Mutation by mutation: a nanobody against a thioredoxin domain-containing protein

The target is a thioredoxin domain-containing protein from the fungus Clavulina sp. PMI_390, and the binder is a nanobody, numbered straight along its chain.

Target sequence: MSVQVEPIEDFNQYKELVDSGDTIVLAFCIPVTPEASRLLSILTREADRANSHGAEVKLFEVDPFRLKEIADDCNVKRTPAVVAFKDCKESGRVTGFNPQEIEEMMRKLY

Starting binder sequence: QVQLVESGGGLVQAGGSLRLSCAASGFTSIYPTVWWYRQAPGKEREWVAAILIPIGKTWYADSVKGRFTISRDNAKNTVYLQMNSLKPEDTAVYYCNVDLLLDDDRFIDYWGQGTQVTVSA

Computed backbone of the complex, before any changes:
Amino acid sequence: MSVQVEPIEDFNQYKELVDSGDTIVLAFCIPVTPEASRLLSILTREADRANSHGAEVKLFEVDPFRLKEIADDCNVKRTPAVVAFKDCKESGRVTGFNPQEIEEMMRKLY
Amino acid sequence: QVQLVESGGGLVQAGGSLRLSCAASGFTSIYPTVWWYRQAPGKEREWVAAILIPIGKTWYADSVKGRFTISRDNAKNTVYLQMNSLKPEDTAVYYCNVDLLLDDDRFIDYWGQGTQVTVSA
Repeated sequence: MSVQVEPIEDFNQYKELVDSGDTIVLAFCIPVTPEASRLLSILTREADRANSHGAEVKLFEVDPFRLKEIADDCNVKRTPAVVAFKDCKESGRVTGFNPQEIEEMMRKLY
Repeated sequence: QVQLVESGGGLVQAGGSLRLSCAASGFTSIYPTVWWYRQAPGKEREWVAAILIPIGKTWYADSVKGRFTISRDNAKNTVYLQMNSLKPEDTAVYYCNVDLLLDDDRFIDYWGQGTQVTVSA
């Protein structure tokens, strides 16, 4: 029922996802922190809303320190951050923990 | 109103197992995160496991990974912490924490009263 959140494990996986044409939302956060769990709670709620309207949003988690080359490729300089891709190109981003901006960004996906 | 009741603590010998329960009622959101924390005498409280509901994503502290398993029984609105291969250093009061996302995007923490786990050598 609810959308799943998968960790990204390496750069090749990340490029395949971005190049897939799927609607992808990347959550850049330090894993296993209250901030990360709160970010994922907001994102899961918003992705479920989007998917209830027919979007096919897929959520992924990125550890920006373990996977610095992904953070660099995405130009993520501060965490937490959220970057969305649709049709093989970036469709939005939010830097910092900002639920309202996340809601606005996610609404553009459906 | 969210209410949390922990249970399942006790005294066990090293190598033994216990299952803690956190029974919750009054959830108004479907996106809470449930954490288990522990605090040993003279030490700071530390997290040990978490589960993001409803997606079932779980996290574990390195010190318990492979030995502890967090799970949920949706029908009973209860979260469990299965603790296997217990060690004396696991001795602590274990607390259940619910981090609840509200409709207005605020988060509110609820804590249980704690349940004592004692692991003898």

The structures and the verdicts on binding below are all computed predictions of interface quality, with no experiment behind them.

Carrying Y31F+F107H, the binder is predicted to attach far less firmly than the parent, which at this point is the starting binder. Y31, in CDR1, hydrogen-bonds to the target's S41 through its backbone, lies against T44 and R45, and hydrogen-bonds to D48. F107, in CDR3, sits against R38, S41, I42 and F97. In the variant neither new side chain can be placed reliably. F31 lacks the hydroxyl and H107 is more polar than phenylalanine, so either could plausibly hurt, but the pair doesn't say which does.

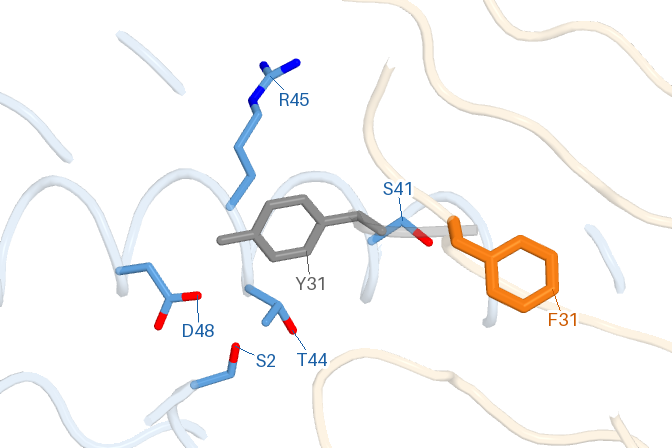
Close-up of Y31F, old side chain gray and new one orange, with the target's S2, S41, T44, R45 and D48 in blue. Throughout, dashed lines are the polar contacts of just the one model drawn; the description keeps to bonds found in a majority of the models.

Applied to the parent, D103P+D105G is predicted to disfavor binding. Both positions are in CDR3. D103 only grazes the target's R45, and P103 gains a backbone hydrogen bond to it. D105 has more to lose: it forms a salt bridge with R45 and rests on P99, though its charge also sits near the like-charged E103. G105 keeps only glancing contacts. The likely reason is that glycine has no side chain to replace the lost ones, but the two mutations aren't separated here.

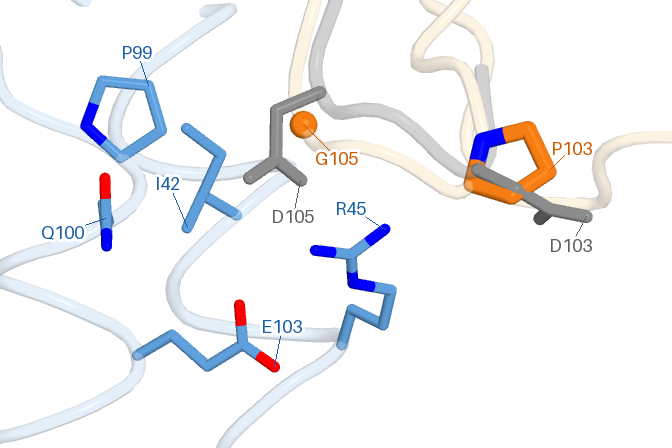
Close-up of D103P and D105G beside the target's I42, R45, P99, Q100 and E103.

In this binder, W59L is predicted to reduce binding. W59 is in CDR2, where its broad ring covers the target's V32 and L40. L59 still reaches V32 but not L40. Nearby, Y31 loses its backbone hydrogen bond to S41 and D99 no longer lies against R38, while L52 swaps S41 for S37 and P54 picks up S2. Leucine is greasy enough for this spot, so the shortfall is probably one of size.

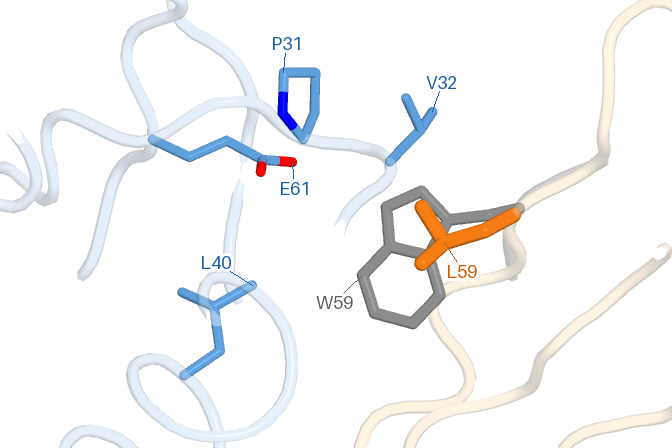
Close-up of W59L with the target's P31, V32, L40 and E61.

Carrying Y31W+P54Y, the binder is predicted to attach far less firmly. W31 has no steady contact with the target, so everything Y31 did at S41, T44, R45 and D48 is gone. In CDR2, P54 merely brushes S2, and Y54 adds only light touches to Q4 and T44. Elsewhere L52 loses S41 and K57 loses L40, while P32 gains S41 and the binder's T33 trades packing against S37 for a hydrogen bond to it. Tryptophan is aromatic like tyrosine but bulkier, so size may be what spoils position 31; the pair can't prove it.

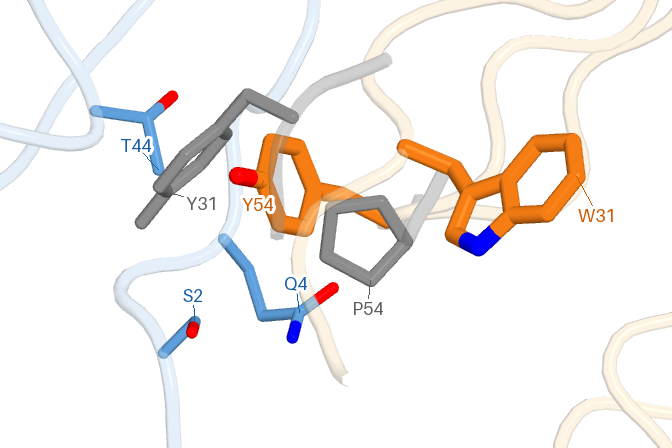
Close-up of Y31W and P54Y with the target's S2, Q4 and T44.

Applied to the parent, L102N is predicted to disfavor binding strongly. L102 is in CDR3 and has only a faint contact with the target's R45, while N102 can't be placed with any confidence. The mutation swaps a greasy side chain for a polar one, but the contacts don't explain why so much should hang on it.

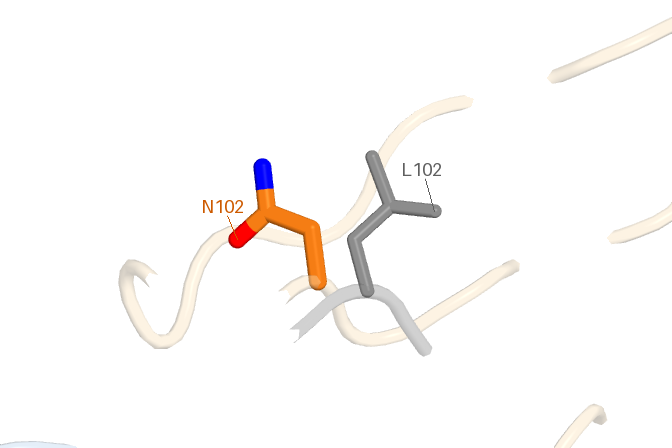
Close-up of L102N, with no target residue near enough to be drawn.

In this binder, D109Y is predicted to reduce binding. D109, near the end of CDR3, forms a salt bridge with the target's R38. Y109 just skims R38 and P34, and W59 loses its contact with L40. The simplest inference is charge: tyrosine is neutral and can't pair with an arginine as aspartate does.

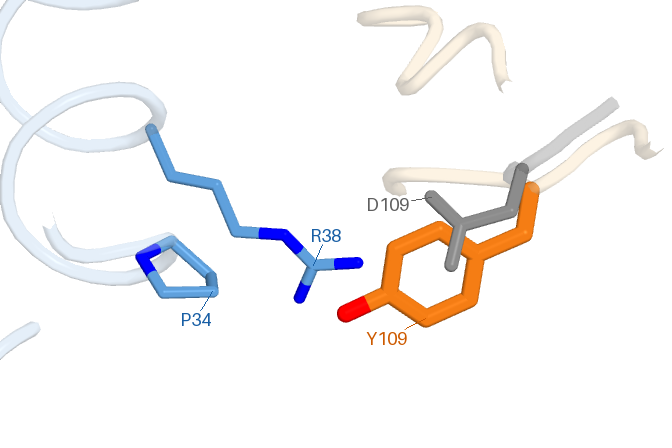
Close-up of D109Y with the target's P34 and R38.

Carrying L52N, the binder is predicted to attach far less firmly. L52, in CDR2, nestles against the target's L40 and S41. N52 hydrogen-bonds to S37 and S41 instead, and the binder's T33 also gains a hydrogen bond to S37, but L52's contact with L40 is lost and so is W59's. New polar bonds don't make up the difference, probably because L40 wants a greasy neighbor.

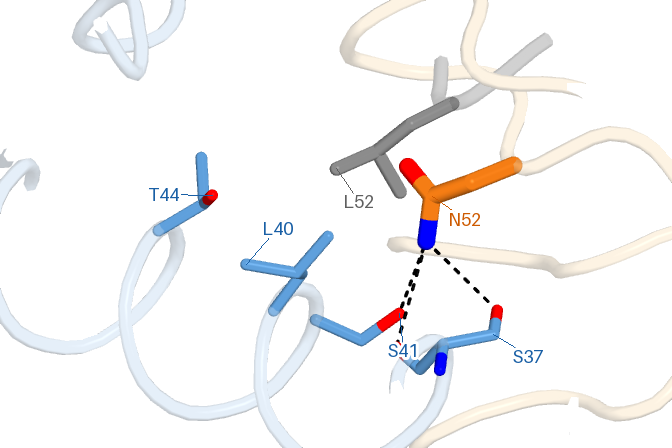
Close-up of L52N with the target's S37, L40, S41 and T44.

Applied to the parent, T33D+L101F is predicted to disfavor binding strongly. T33, in CDR1, sits against the target's S37, and L101, in CDR3, against S41, I42 and R45. Neither replacement gets a trustworthy position. D33 brings a charge and F101 brings bulk, and either could be the trouble; the pair leaves that open.

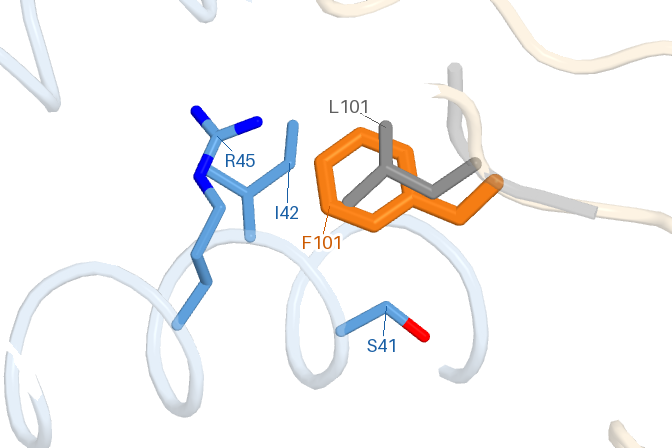
Close-up of L101F with the target's S41, I42 and R45.

In this binder, D105N is predicted to boost binding, so it is carried forward and the parent now has N105. D105 pairs with the target's R45 and rests on P99, but its negative charge lies close to E103. N105 keeps P99 and hydrogen-bonds to R45, Q100 and E103. The salt bridge is given up, yet a neutral side chain has no charge clash with E103, which is the likely gain.

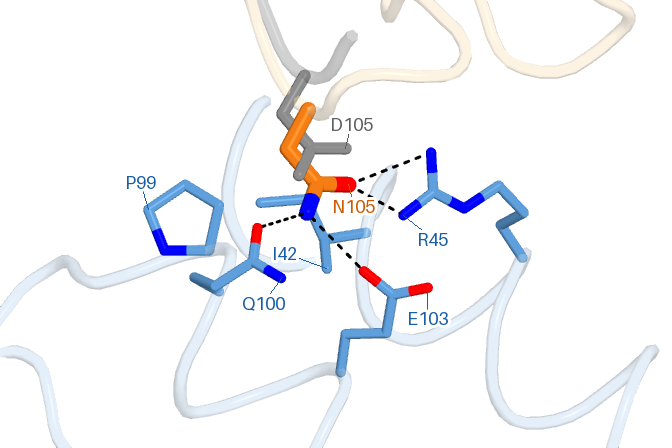
Close-up of D105N with the target's I42, R45, P99, Q100 and E103.

Carrying T33Y+F107N, the binder is predicted to attach less firmly than the N105 parent. Y33 looks busy: it hydrogen-bonds to the backbone of the target's V32 and to E61, and lies against V32, A36 and S37. N107, though, keeps only R38 out of F107's four contacts. The whole binder shifts, and Y31 loses T44, R45 and D48, with I30 and P32 picking up a little nearby. A small polar side chain at 107 can't fill an aromatic's space, which may be part of the cost, but the shift blurs the blame.

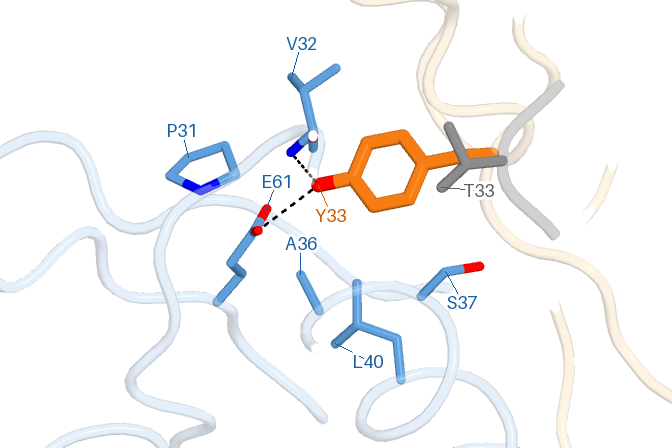
Close-up of T33Y with the target's P31, V32, A36, S37, L40 and E61.

Applied to the parent, Y31F+F107L is predicted to disfavor binding strongly. As before, Y31 holds S41, T44, R45 and D48, and F107 covers R38, S41, I42 and F97. Neither F31 nor L107 can be placed dependably. L107 stays greasy but isn't aromatic, and F31 again lacks the hydroxyl, so both are suspects and neither is singled out.

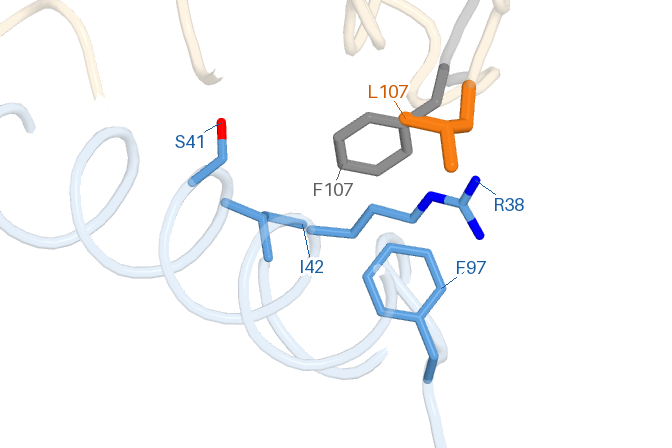
Close-up of F107L with the target's R38, S41, I42 and F97.

In this binder, T33S is predicted to leave binding about the same, so the parent stays as it is. T33 packs against the target's S37, while S33 hydrogen-bonds to it. W35 gains contact with S37 as W59 loses it. Serine is also small and keeps a hydroxyl, which probably explains the even result.

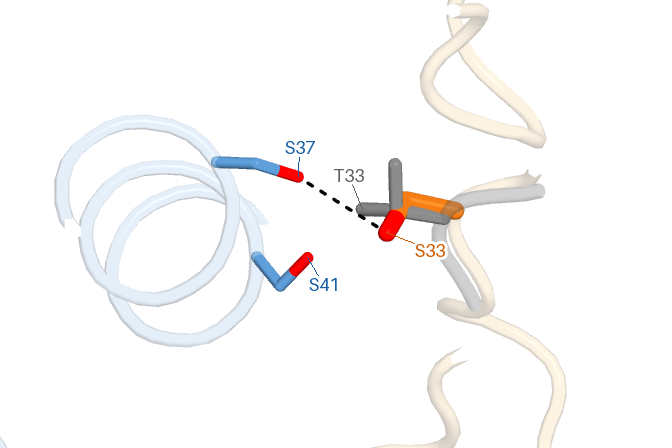
Close-up of T33S with the target's S37 and S41.

Carrying F107Y, the binder is predicted to attach about as firmly as the parent, which is kept. Y107 still lies against the target's R38 and F97, and its side chain adds a hydrogen bond to R38's backbone. In exchange it loses S41 and I42, and L101 loses S41. Tyrosine keeps the aromatic ring, so a rough balance of gains and losses seems reasonable.

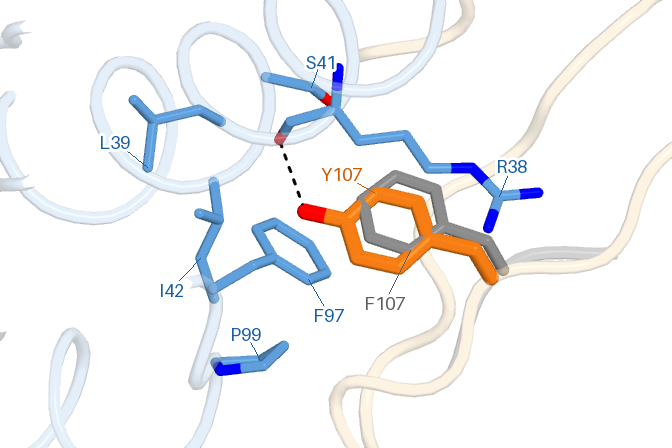
Close-up of F107Y with the target's R38, L39, S41, I42, F97 and P99.

Applied to the parent, L101I+N105Y is predicted to disfavor binding strongly. I101 keeps I42 and R45 but loses S41. Y105 gives up N105's hydrogen bonds to R45, Q100 and E103; it lies against R45, E46, P99 and E103 and hydrogen-bonds to E46 and R49. That is plenty of contact, so a contact tally doesn't explain the large drop. Tyrosine's bulk in a spot that suits asparagine is one possibility.

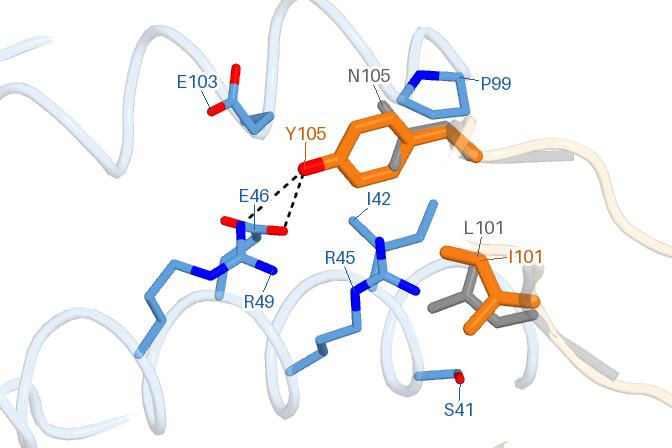
Close-up of L101I and N105Y with the target's S41, I42, R45, E46, R49, P99 and E103.

In this binder, Y31W+N105D is predicted to reduce binding by a wide margin. W31 has just a loose brush with the target's S2 and S41 where Y31 had firm contacts. D105 brings back the salt bridge with R45, along with the negative charge near E103. L52 also loses S41 and W59 loses S37. Since D105 was already predicted to be weaker than N105 on its own, it likely carries some of the loss, but W31's share isn't isolated.

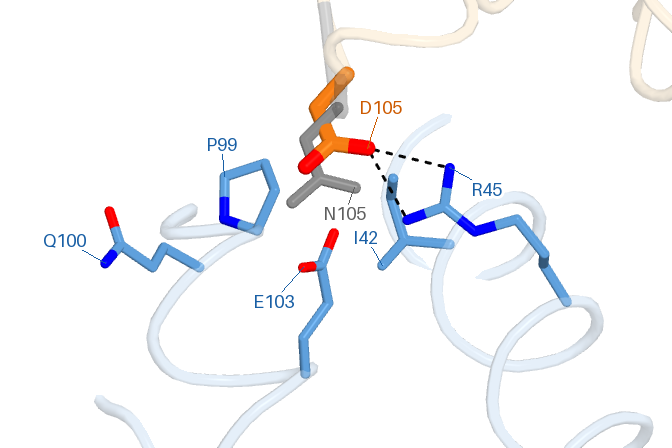
Close-up of N105D with the target's I42, R45, P99, Q100 and E103.

Carrying Y31Q+D109E, the binder is predicted to attach less firmly. Q31 finds no steady contact on the target, so Y31's set is lost. D109 has no steady contact in this parent's pose, and E109 only grazes R38. The binder shifts: L52 loses S41 and K57 loses L40, while W35 gains V32 and T33 hydrogen-bonds to S37 in place of packing there. Glutamine is polar but has no aromatic ring, a plausible reason for the loss at 31, though the two mutations came together.

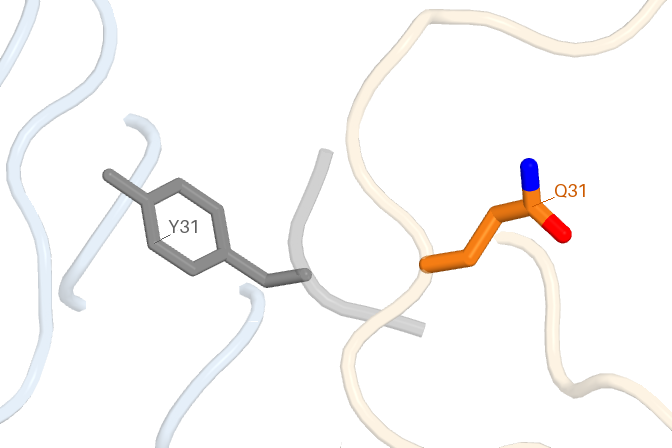
Close-up of Y31Q, with no target residue near enough to be drawn.

Applied to the parent, P54V+L100D is predicted to favor binding, and both mutations are carried forward. In CDR2, P54 barely reaches the target's S2, while V54 lies against T44. In CDR3, position 100 has no steady contact before or after. W59's side chain gains a hydrogen bond to the backbone of P31, though W35 lets go of the target's T33 and W47 of V32. V54's new greasy contact is a visible candidate for the gain, but L100D can't be ruled in or out.

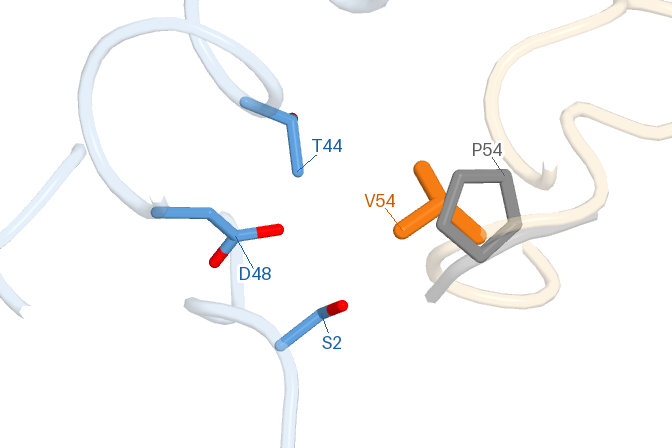
Close-up of P54V with the target's S2, T44 and D48.

In this binder, K57T+L102Y is predicted to reduce binding strongly. K57, in CDR2, lies against the target's L40 and forms a salt bridge with E61; T57 has no steady contact. Y102 keeps L102's backbone hydrogen bond to R45. W35, W47 and F107 each gain a contact, while W59 loses its bond to P31 and D109 its salt bridge with R38. Threonine is short and uncharged, so it can't pair with E61, a likely part of the loss, though L102Y may contribute.

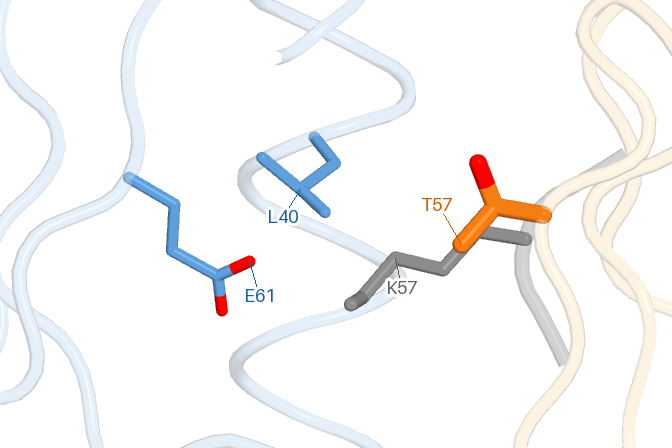
Close-up of K57T with the target's L40 and E61.

The best design overall is therefore the starting binder with D105N, P54V and L100D, predicted to be far better than where it began.

Final binder sequence: QVQLVESGGGLVQAGGSLRLSCAASGFTSIYPTVWWYRQAPGKEREWVAAILIVIGKTWYADSVKGRFTISRDNAKNTVYLQMNSLKPEDTAVYYCNVDDLLDDNRFIDYWGQGTQVTVSA

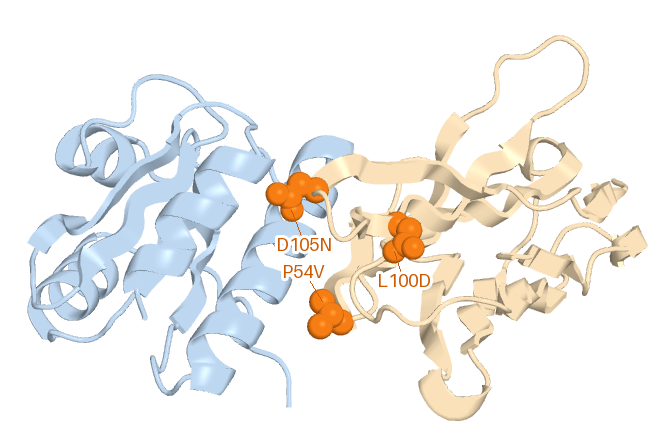
The whole final complex, target pale blue and binder pale orange, with the side chains that differ from the start as orange spheres.

So what does this target want? The predictions favor a greasy CDR2 set against V32 and L40: leucine at 52 and tryptophan at 59, each backed by a single mutation that did worse. K57 suits E61 and is best left as lysine, though its only test came with a second mutation. V54 is worth keeping together with D100, since they were only tried as a pair.

In CDR1, keep Y31 for S41, T44, R45 and D48. Phenylalanine, tryptophan and glutamine all came out worse there, but always with a partner mutation. Position 33, facing S37, takes threonine or serine equally well; aspartate and tyrosine appeared only in weaker pairs.

In CDR3, asparagine is the best choice tried at 105, between R45 and E103: neutral, polar and mid-sized. Aspartate alone is predicted to be weaker, and glycine and tyrosine fell short in pairs. Position 107 wants an aromatic ring against R38 and F97, with phenylalanine and tyrosine level; histidine, leucine and asparagine did worse, each alongside another mutation. Keep leucine at 101, where isoleucine and phenylalanine were both in much weaker pairs, and at 102, where asparagine alone was costly. Aspartate at 109 suits R38 better than tyrosine does.

What to avoid, then, is polar swaps at the leucines, lost charges opposite E61 and R38, and a negative charge beside E103. Don't just count contacts either: several variants gained new ones and were still predicted to bind less well.